The starting design is an antibody Fv set against an ArsR family transcriptional regulator from Pseudomonadota.

Target sequence: MSETIRHIVRRAILELLADIGGRHNDAELKLLLQPMGHRVSGREIRADLQQLCDERLVALEAVGGYLIAEITEDGRDCAEGNLVAPGVYRHRVMR

Starting design: VH: EVQLEQSGAELMKPGASVKISCKATGYTYTNLYIEWIKQRPGHSLEWIGEIKVKYGTTYYNEKVKGKVTFTADASSNTAYMQLSSLTSEDSAVYYCARLPGSDNYWGQGTTLTVSS VL: DIELTQSPATLSVTPGDSVSLSCRASQSIGEQLHWYQQKSHESPRLLIKYASQLESGIPSRFSGSGSGTDFTLSINSVETEDFGVYFCQQSIKMPLTFGGGTKLDIK

Predicted structure:
């Protein structure tokens, strides 16, 4: 998957988490991204979540083979277009 | 391209304080976290903590609490690390870095020597 | 804190040998494991990120594998320029931590 496509997927993850709130695991997020037009493998979404965590845009917890994600304050700012972060597409993709 | 440029080597006496700088150039992101890392000769790398340059918010490794203070100047994209009450245990090379995420950059390192 | 244990501490090889370096985490870190090379008087150089992703500009003789707690850096046909110390680092939980290093020497 190209680097640009990965940046777009990471923005979609942040926008999704900002919209639905709460804590969600990687398997749930993979399924929820499909109707948004993003078909990502389980390995790909786990890598995207790890990179978002490294940028402090999500908090992650590893539980029973799952990665549980929750958006941070910085992640919400990025999703809303108020913060520019490396590895995340600059423009909103959800509408 | 992003570069992290650190201030020059320091020779200090025990009990003194020192401030090391790390200037980021070519940086276009507003979400800039700078990591600080210590390496004593012949030893591994030790993460000291991080600072978000824009707001000055910090996280410290508990092992260095009371020794280290981070500050930043957002207008110049410069992070600072101050070490207080220096001892010979503080003699090391200190790096500022962006650790793996979407990017990875390391400063050139600042050698601190504390001797009587 | 997540402890990373690297083995062996030192590895002596002849150029052309293939080698594997081990990093073991004290608890699961998923794939949040990164490998660096450090030569004398230089900053660490990132080789592999997220367990298996080769960093741009790194020779393809370097590869990484593993997940959870057990990770391996492999060098296929070691070259003389590969001397140095290799460190692993985890990024899933603060404080970020590094392994103790493996020194790669020429035999």

Every structure and binding verdict here comes from prediction, not measurement. Numbering is sequential along each chain.

The Fv straddles a charged stretch of the target: light-chain Y50 and S91 hydrogen-bond to target D54, heavy-chain R98 pairs with target E55, and heavy-chain E35 and E50 with target R56. To one side, heavy-chain Y33 and K52 engage target D74, and CDR-H1 lies along the target's L83–P86 loop. To the other, the light chain rests on target Q50 and Q51.

With heavy-chain P to S at position 100 and light-chain Q to F at position 32, the binder is predicted to hold the target more tightly. Heavy-chain P100 only brushes target D54, whereas serine hydrogen-bonds to target E55. Light-chain F32 gives up a hydrogen bond to the target Q50 backbone but extends its packing to target C53, L60 and L67, a nonpolar patch suited to an aromatic ring. Light-chain E31 also gains a salt bridge to target R46. Either substitution could be responsible, and both pass into the incumbent, the best design so far.

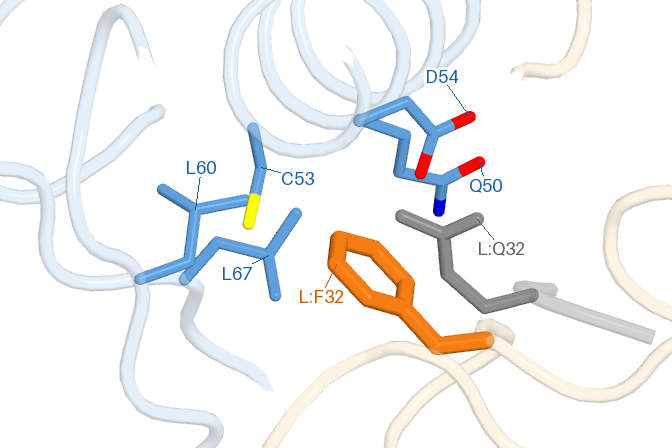
Light-chain Q to F at position 32, with the old side chain gray, the new one orange, and target Q50, C53, D54, L60 and L67 blue. Dashes in these pictures mark polar contacts in a single prediction; the discussion ignores those that don't recur across predictions.

Upon changing heavy-chain Y to R at position 33, the modelled complex forms far more readily. The CDR-H1 tyrosine's hydrogen bond to target D74 gives way to a salt bridge with target E55 and a hydrogen bond to the target D54 backbone. Packing against target R56 persists, and the surrounding acids probably offset the like charges. Heavy-chain Y55 now engages target L83 and V84 as heavy-chain Y29 and T30 lose contacts with that loop. This candidate becomes the incumbent.

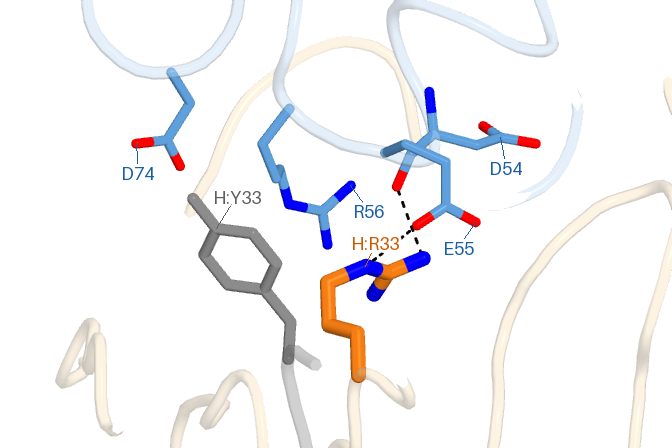
Heavy-chain Y to R at position 33, with target D54, E55, R56 and D74.

For heavy-chain Y to R at position 55, the predicted binding outlook is strongly negative. The CDR-H2 tyrosine lies against target L83 and hydrogen-bonds to the target V84 backbone; arginine instead pairs with target D74 and D77. The new salt bridges apparently cannot replace that hold on the loop.

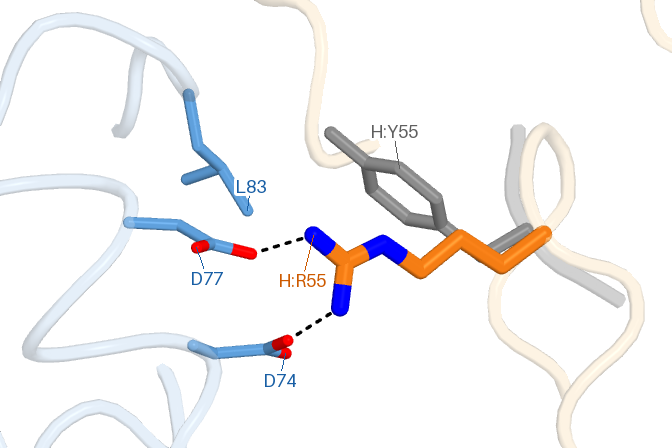
Heavy-chain Y to R at position 55, the old binder overlaid on the new pose, with target D74, D77 and L83.

It would seem that light-chain G to A at position 30 leaves predicted affinity about where it was. Glycine grazes target A62, and the added methyl only skims target R46 and L67 as well, probably burying little. The incumbent stays.

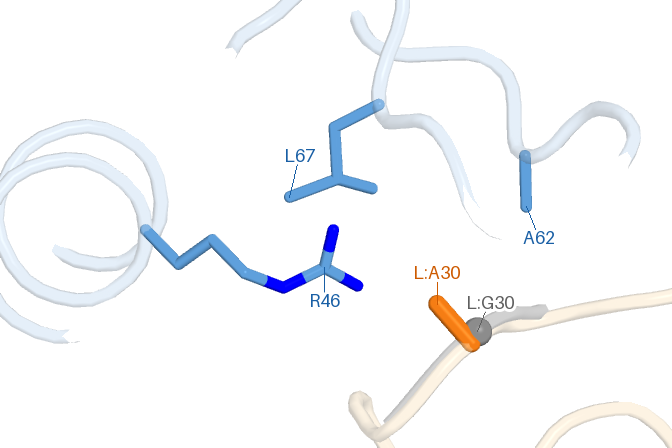
Light-chain G to A at position 30, with target R46, A62 and L67.

For the candidate with heavy-chain R to F at position 33, heavy-chain S to P at position 100 and light-chain F to A at position 32, we'd expect binding far weaker than the incumbent's. No reliable pose emerges. Removing both the charge facing target E55 and the ring covering the nonpolar patch is a plausible cause, though the effects cannot be separated.

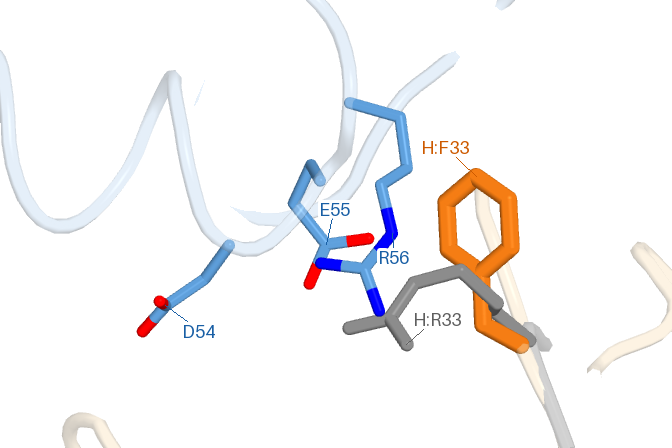
Heavy-chain R to F at position 33, overlaid on the earlier pose, with target D54, E55 and R56.

With light-chain G to R at position 30 and Y to F at position 50, the modelled binder grips far less tightly. The arginine reaches target D26, G65 and L67 but sits near the positive target R46. The phenylalanine, lacking a hydroxyl, loses the hydrogen bond to target D54. The pose shifts and heavy-chain Y55 leaves the target loop; either substitution may be to blame.

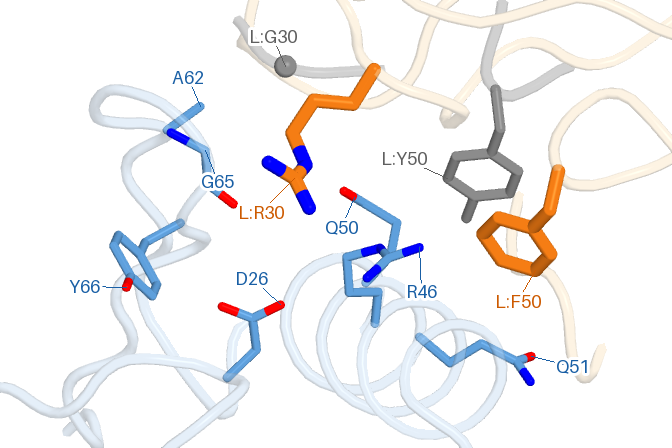
Light-chain G to R at position 30 and Y to F at position 50, with target D26, R46, Q50, Q51, A62, G65 and Y66.

Upon changing heavy-chain E to M at position 35, Y to L at position 55 and S to Y at position 100, the complex is predicted to form far less readily. The Fv cannot be placed with confidence. Methionine cannot keep the salt bridge to target R56, leucine has no hydroxyl for target V84, and tyrosine may crowd a spot where serine by now makes only light contact.

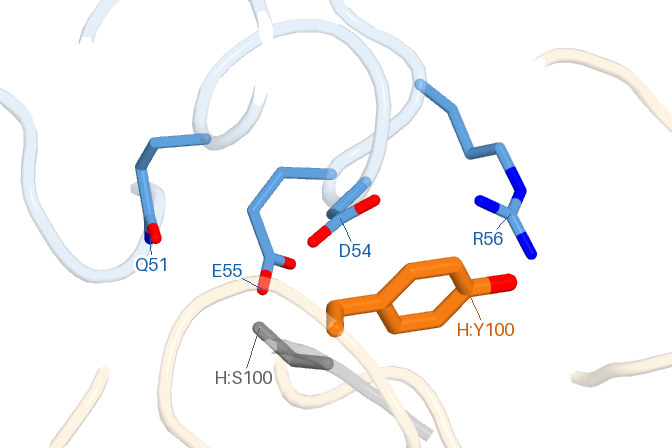
Heavy-chain S to Y at position 100, overlaid on the earlier pose, with target Q51, D54, E55 and R56.

For heavy-chain Y to G at position 55, the computed binding outlook is sharply negative. Glycine makes no lasting contact, and although heavy-chain Y29 and T30 return to the target loop, they do not appear to compensate. As with arginine here, the loss of tyrosine's contacts with target L83 and V84 is the likely cost.

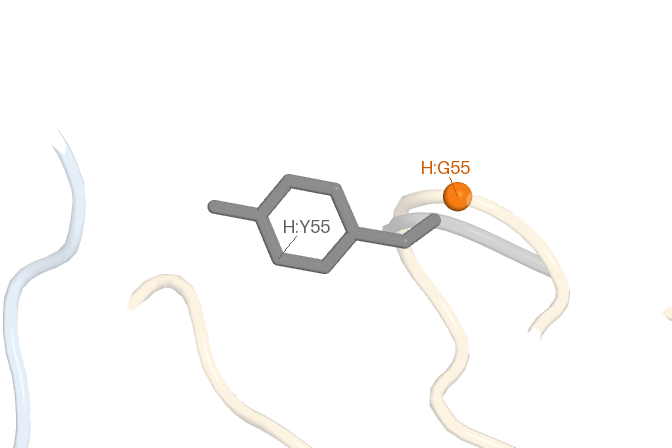
Heavy-chain Y to G at position 55, the old binder overlaid on the new pose, with no target residue near enough to draw.

It would seem that heavy-chain S to T at position 100 and light-chain L to A at position 96 leave computed affinity essentially unchanged. Threonine settles against target D54, while alanine drops leucine's faint contact with target R56. These small changes may be neutral or may cancel, and neither is kept.

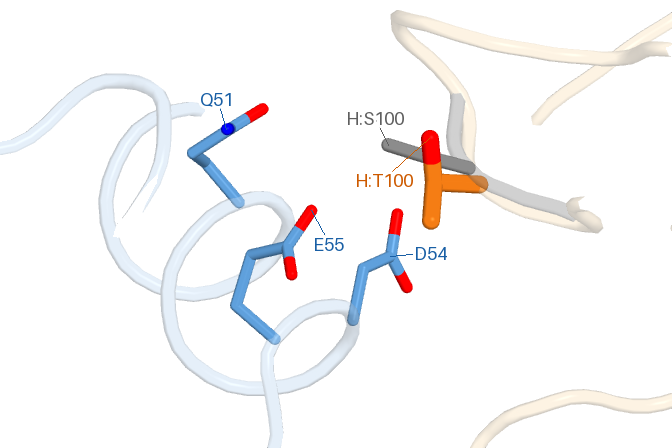
Heavy-chain S to T at position 100, with target Q51, D54 and E55.

For the candidate with heavy-chain N to G at position 31, light-chain S to D at position 52 and light-chain M to P at position 94, we'd expect stronger binding than the incumbent's. Glycine surrenders a hydrogen bond to the target V84 backbone, light-chain position 52 has no stable contact before or after, and proline rests on target R56 as methionine does. The contacts do not explain the gain. All three substitutions carry forward.

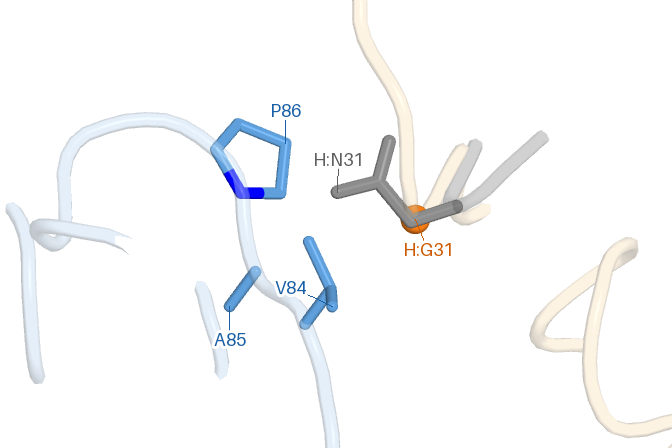
Heavy-chain N to G at position 31, with target V84, A85 and P86.

With light-chain Y to L at position 50 and I to Y at position 92, the binder is predicted to bind far less tightly. Leucine loses the hydrogen bond to target D54 and meets target R43 and A47 instead, while the bulkier CDR-L3 residue trades target L60 for A62. The pose shifts, and heavy-chain Y55 again loses the loop.

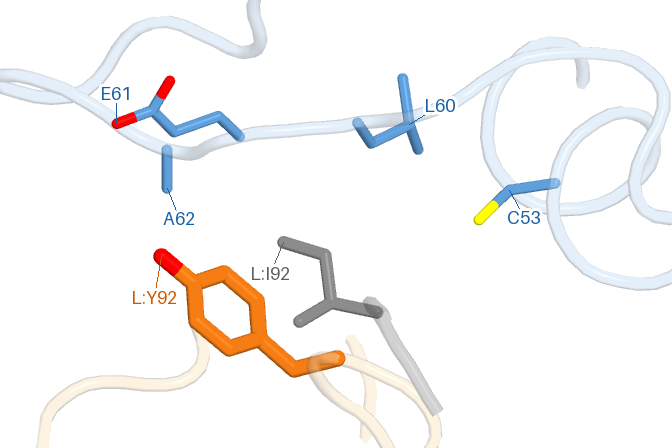
Light-chain I to Y at position 92, with target C53, L60, E61 and A62.

Upon changing heavy-chain Y to D at position 55, light-chain S to L at position 28 and light-chain I to M at position 92, the modelled complex forms much less readily. Neither aspartate nor leucine holds a contact, and methionine moves from target L60 to A62 in a shifted pose. Given the earlier single substitutions, losing the tyrosine could be enough.

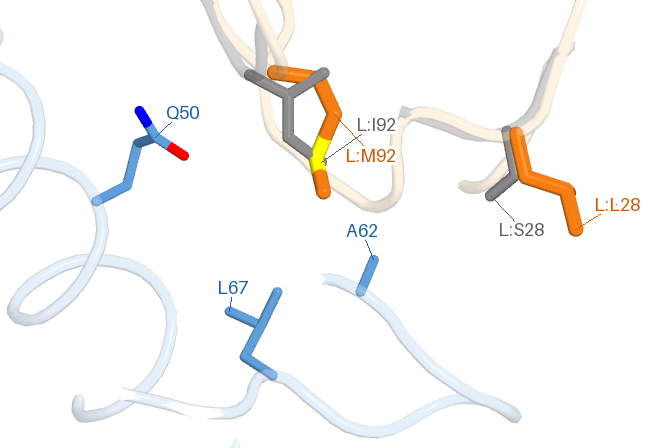
Light-chain I to M at position 92 and S to L at position 28, the old binder overlaid on the new pose, with target Q50, A62 and L67.

For light-chain I to V at position 92, the predicted binding outlook is negative. Valine still touches target L60, but light-chain F32 loses its packing against target C53 and L60. Isoleucine's extra carbon may help seat that ring.

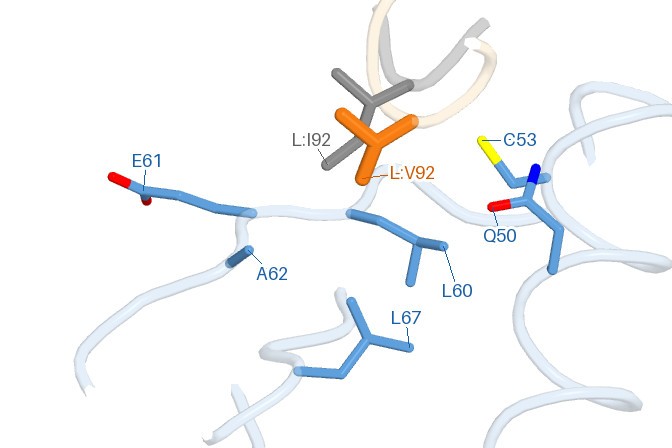
Light-chain I to V at position 92, with target Q50, C53, L60, E61, A62 and L67.

It would seem that heavy-chain Y to K at position 27 leaves expected affinity about level. Tyrosine only grazes target P86 and lysine finds no steady partner, suggesting a peripheral position. The incumbent stands.

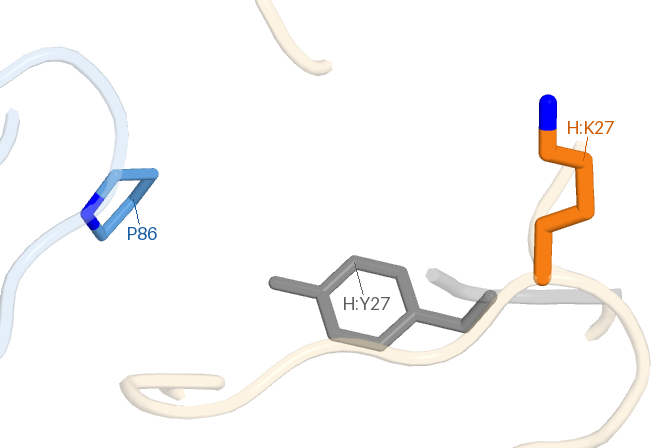
Heavy-chain Y to K at position 27, with target P86.

For the candidate with heavy-chain T to A at position 30, heavy-chain G to A at position 31 and light-chain Q to L at position 53, we'd expect binding on par with the incumbent's. Heavy-chain position 31 still skims the target loop, and the other two shed only glancing contacts. None is kept.

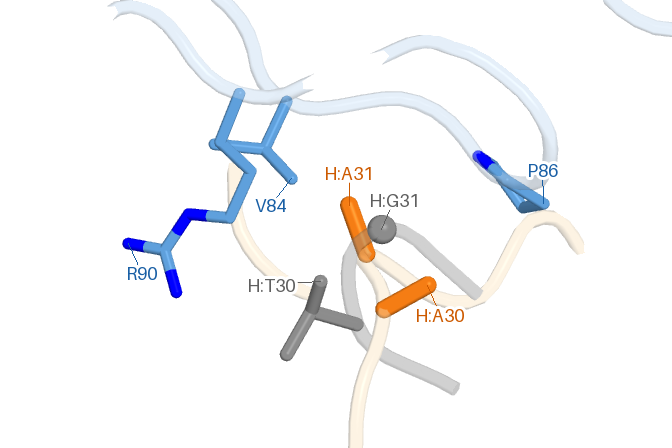
Heavy-chain T to A at position 30 and G to A at position 31, with target V84, P86 and R90.

With heavy-chain R to S at position 33, Y to F at position 55 and S to I at position 102, the binder is expected to hold far less tightly. No dependable pose results. The substitutions remove polar groups that engage target Q51, D54, E55 and V84, a likely cause, though each one's share is unknown.

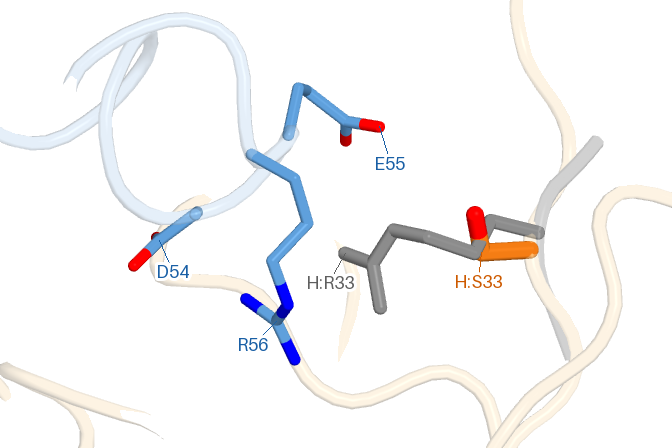
Heavy-chain R to S at position 33, overlaid on the earlier pose, with target D54, E55 and R56.

The best design overall carries heavy-chain G31, R33 and S100 with light-chain F32, D52 and P94. Its interface is confidently modelled, and it is predicted to bind far better than the start.

Final design: VH: EVQLEQSGAELMKPGASVKISCKATGYTYTGLRIEWIKQRPGHSLEWIGEIKVKYGTTYYNEKVKGKVTFTADASSNTAYMQLSSLTSEDSAVYYCARLSGSDNYWGQGTTLTVSS VL: DIELTQSPATLSVTPGDSVSLSCRASQSIGEFLHWYQQKSHESPRLLIKYADQLESGIPSRFSGSGSGTDFTLSINSVETEDFGVYFCQQSIKPPLTFGGGTKLDIK

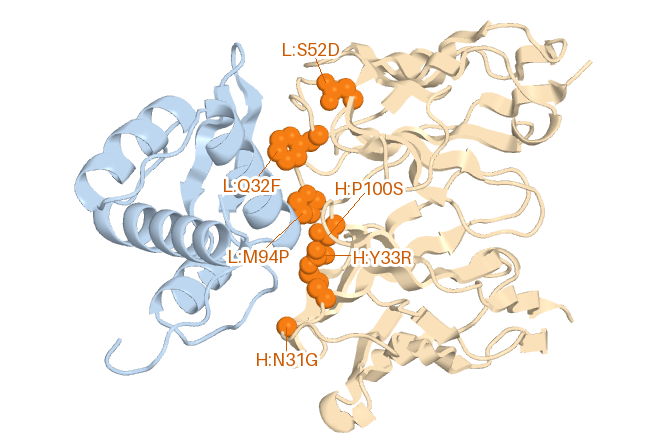
The final complex, with the target pale blue, the binder pale orange and side chains that differ from the start as orange spheres.

The predictions favor matched charges at the center: heavy-chain R33 and R98 against target E55, and heavy-chain E35 and E50 against target R56. Farther out, heavy-chain K52 pairs with target D74 and light-chain E31 with target R46. They also favor a hold on both flanks, with tyrosine at heavy-chain 55 on target L83 and V84, and an aromatic ring at light-chain 32, supported by light-chain I92, on the patch around target L60. Hydrogen bonds from light-chain Y50 to target D54 and heavy-chain S102 to target Q51 look worth keeping, though neither residue is varied alone. The predictions argue against replacing heavy-chain Y55, even to gain salt bridges, shortening light-chain I92, or stripping the central charges, and they show little return from adjusting glancing contacts at the rim.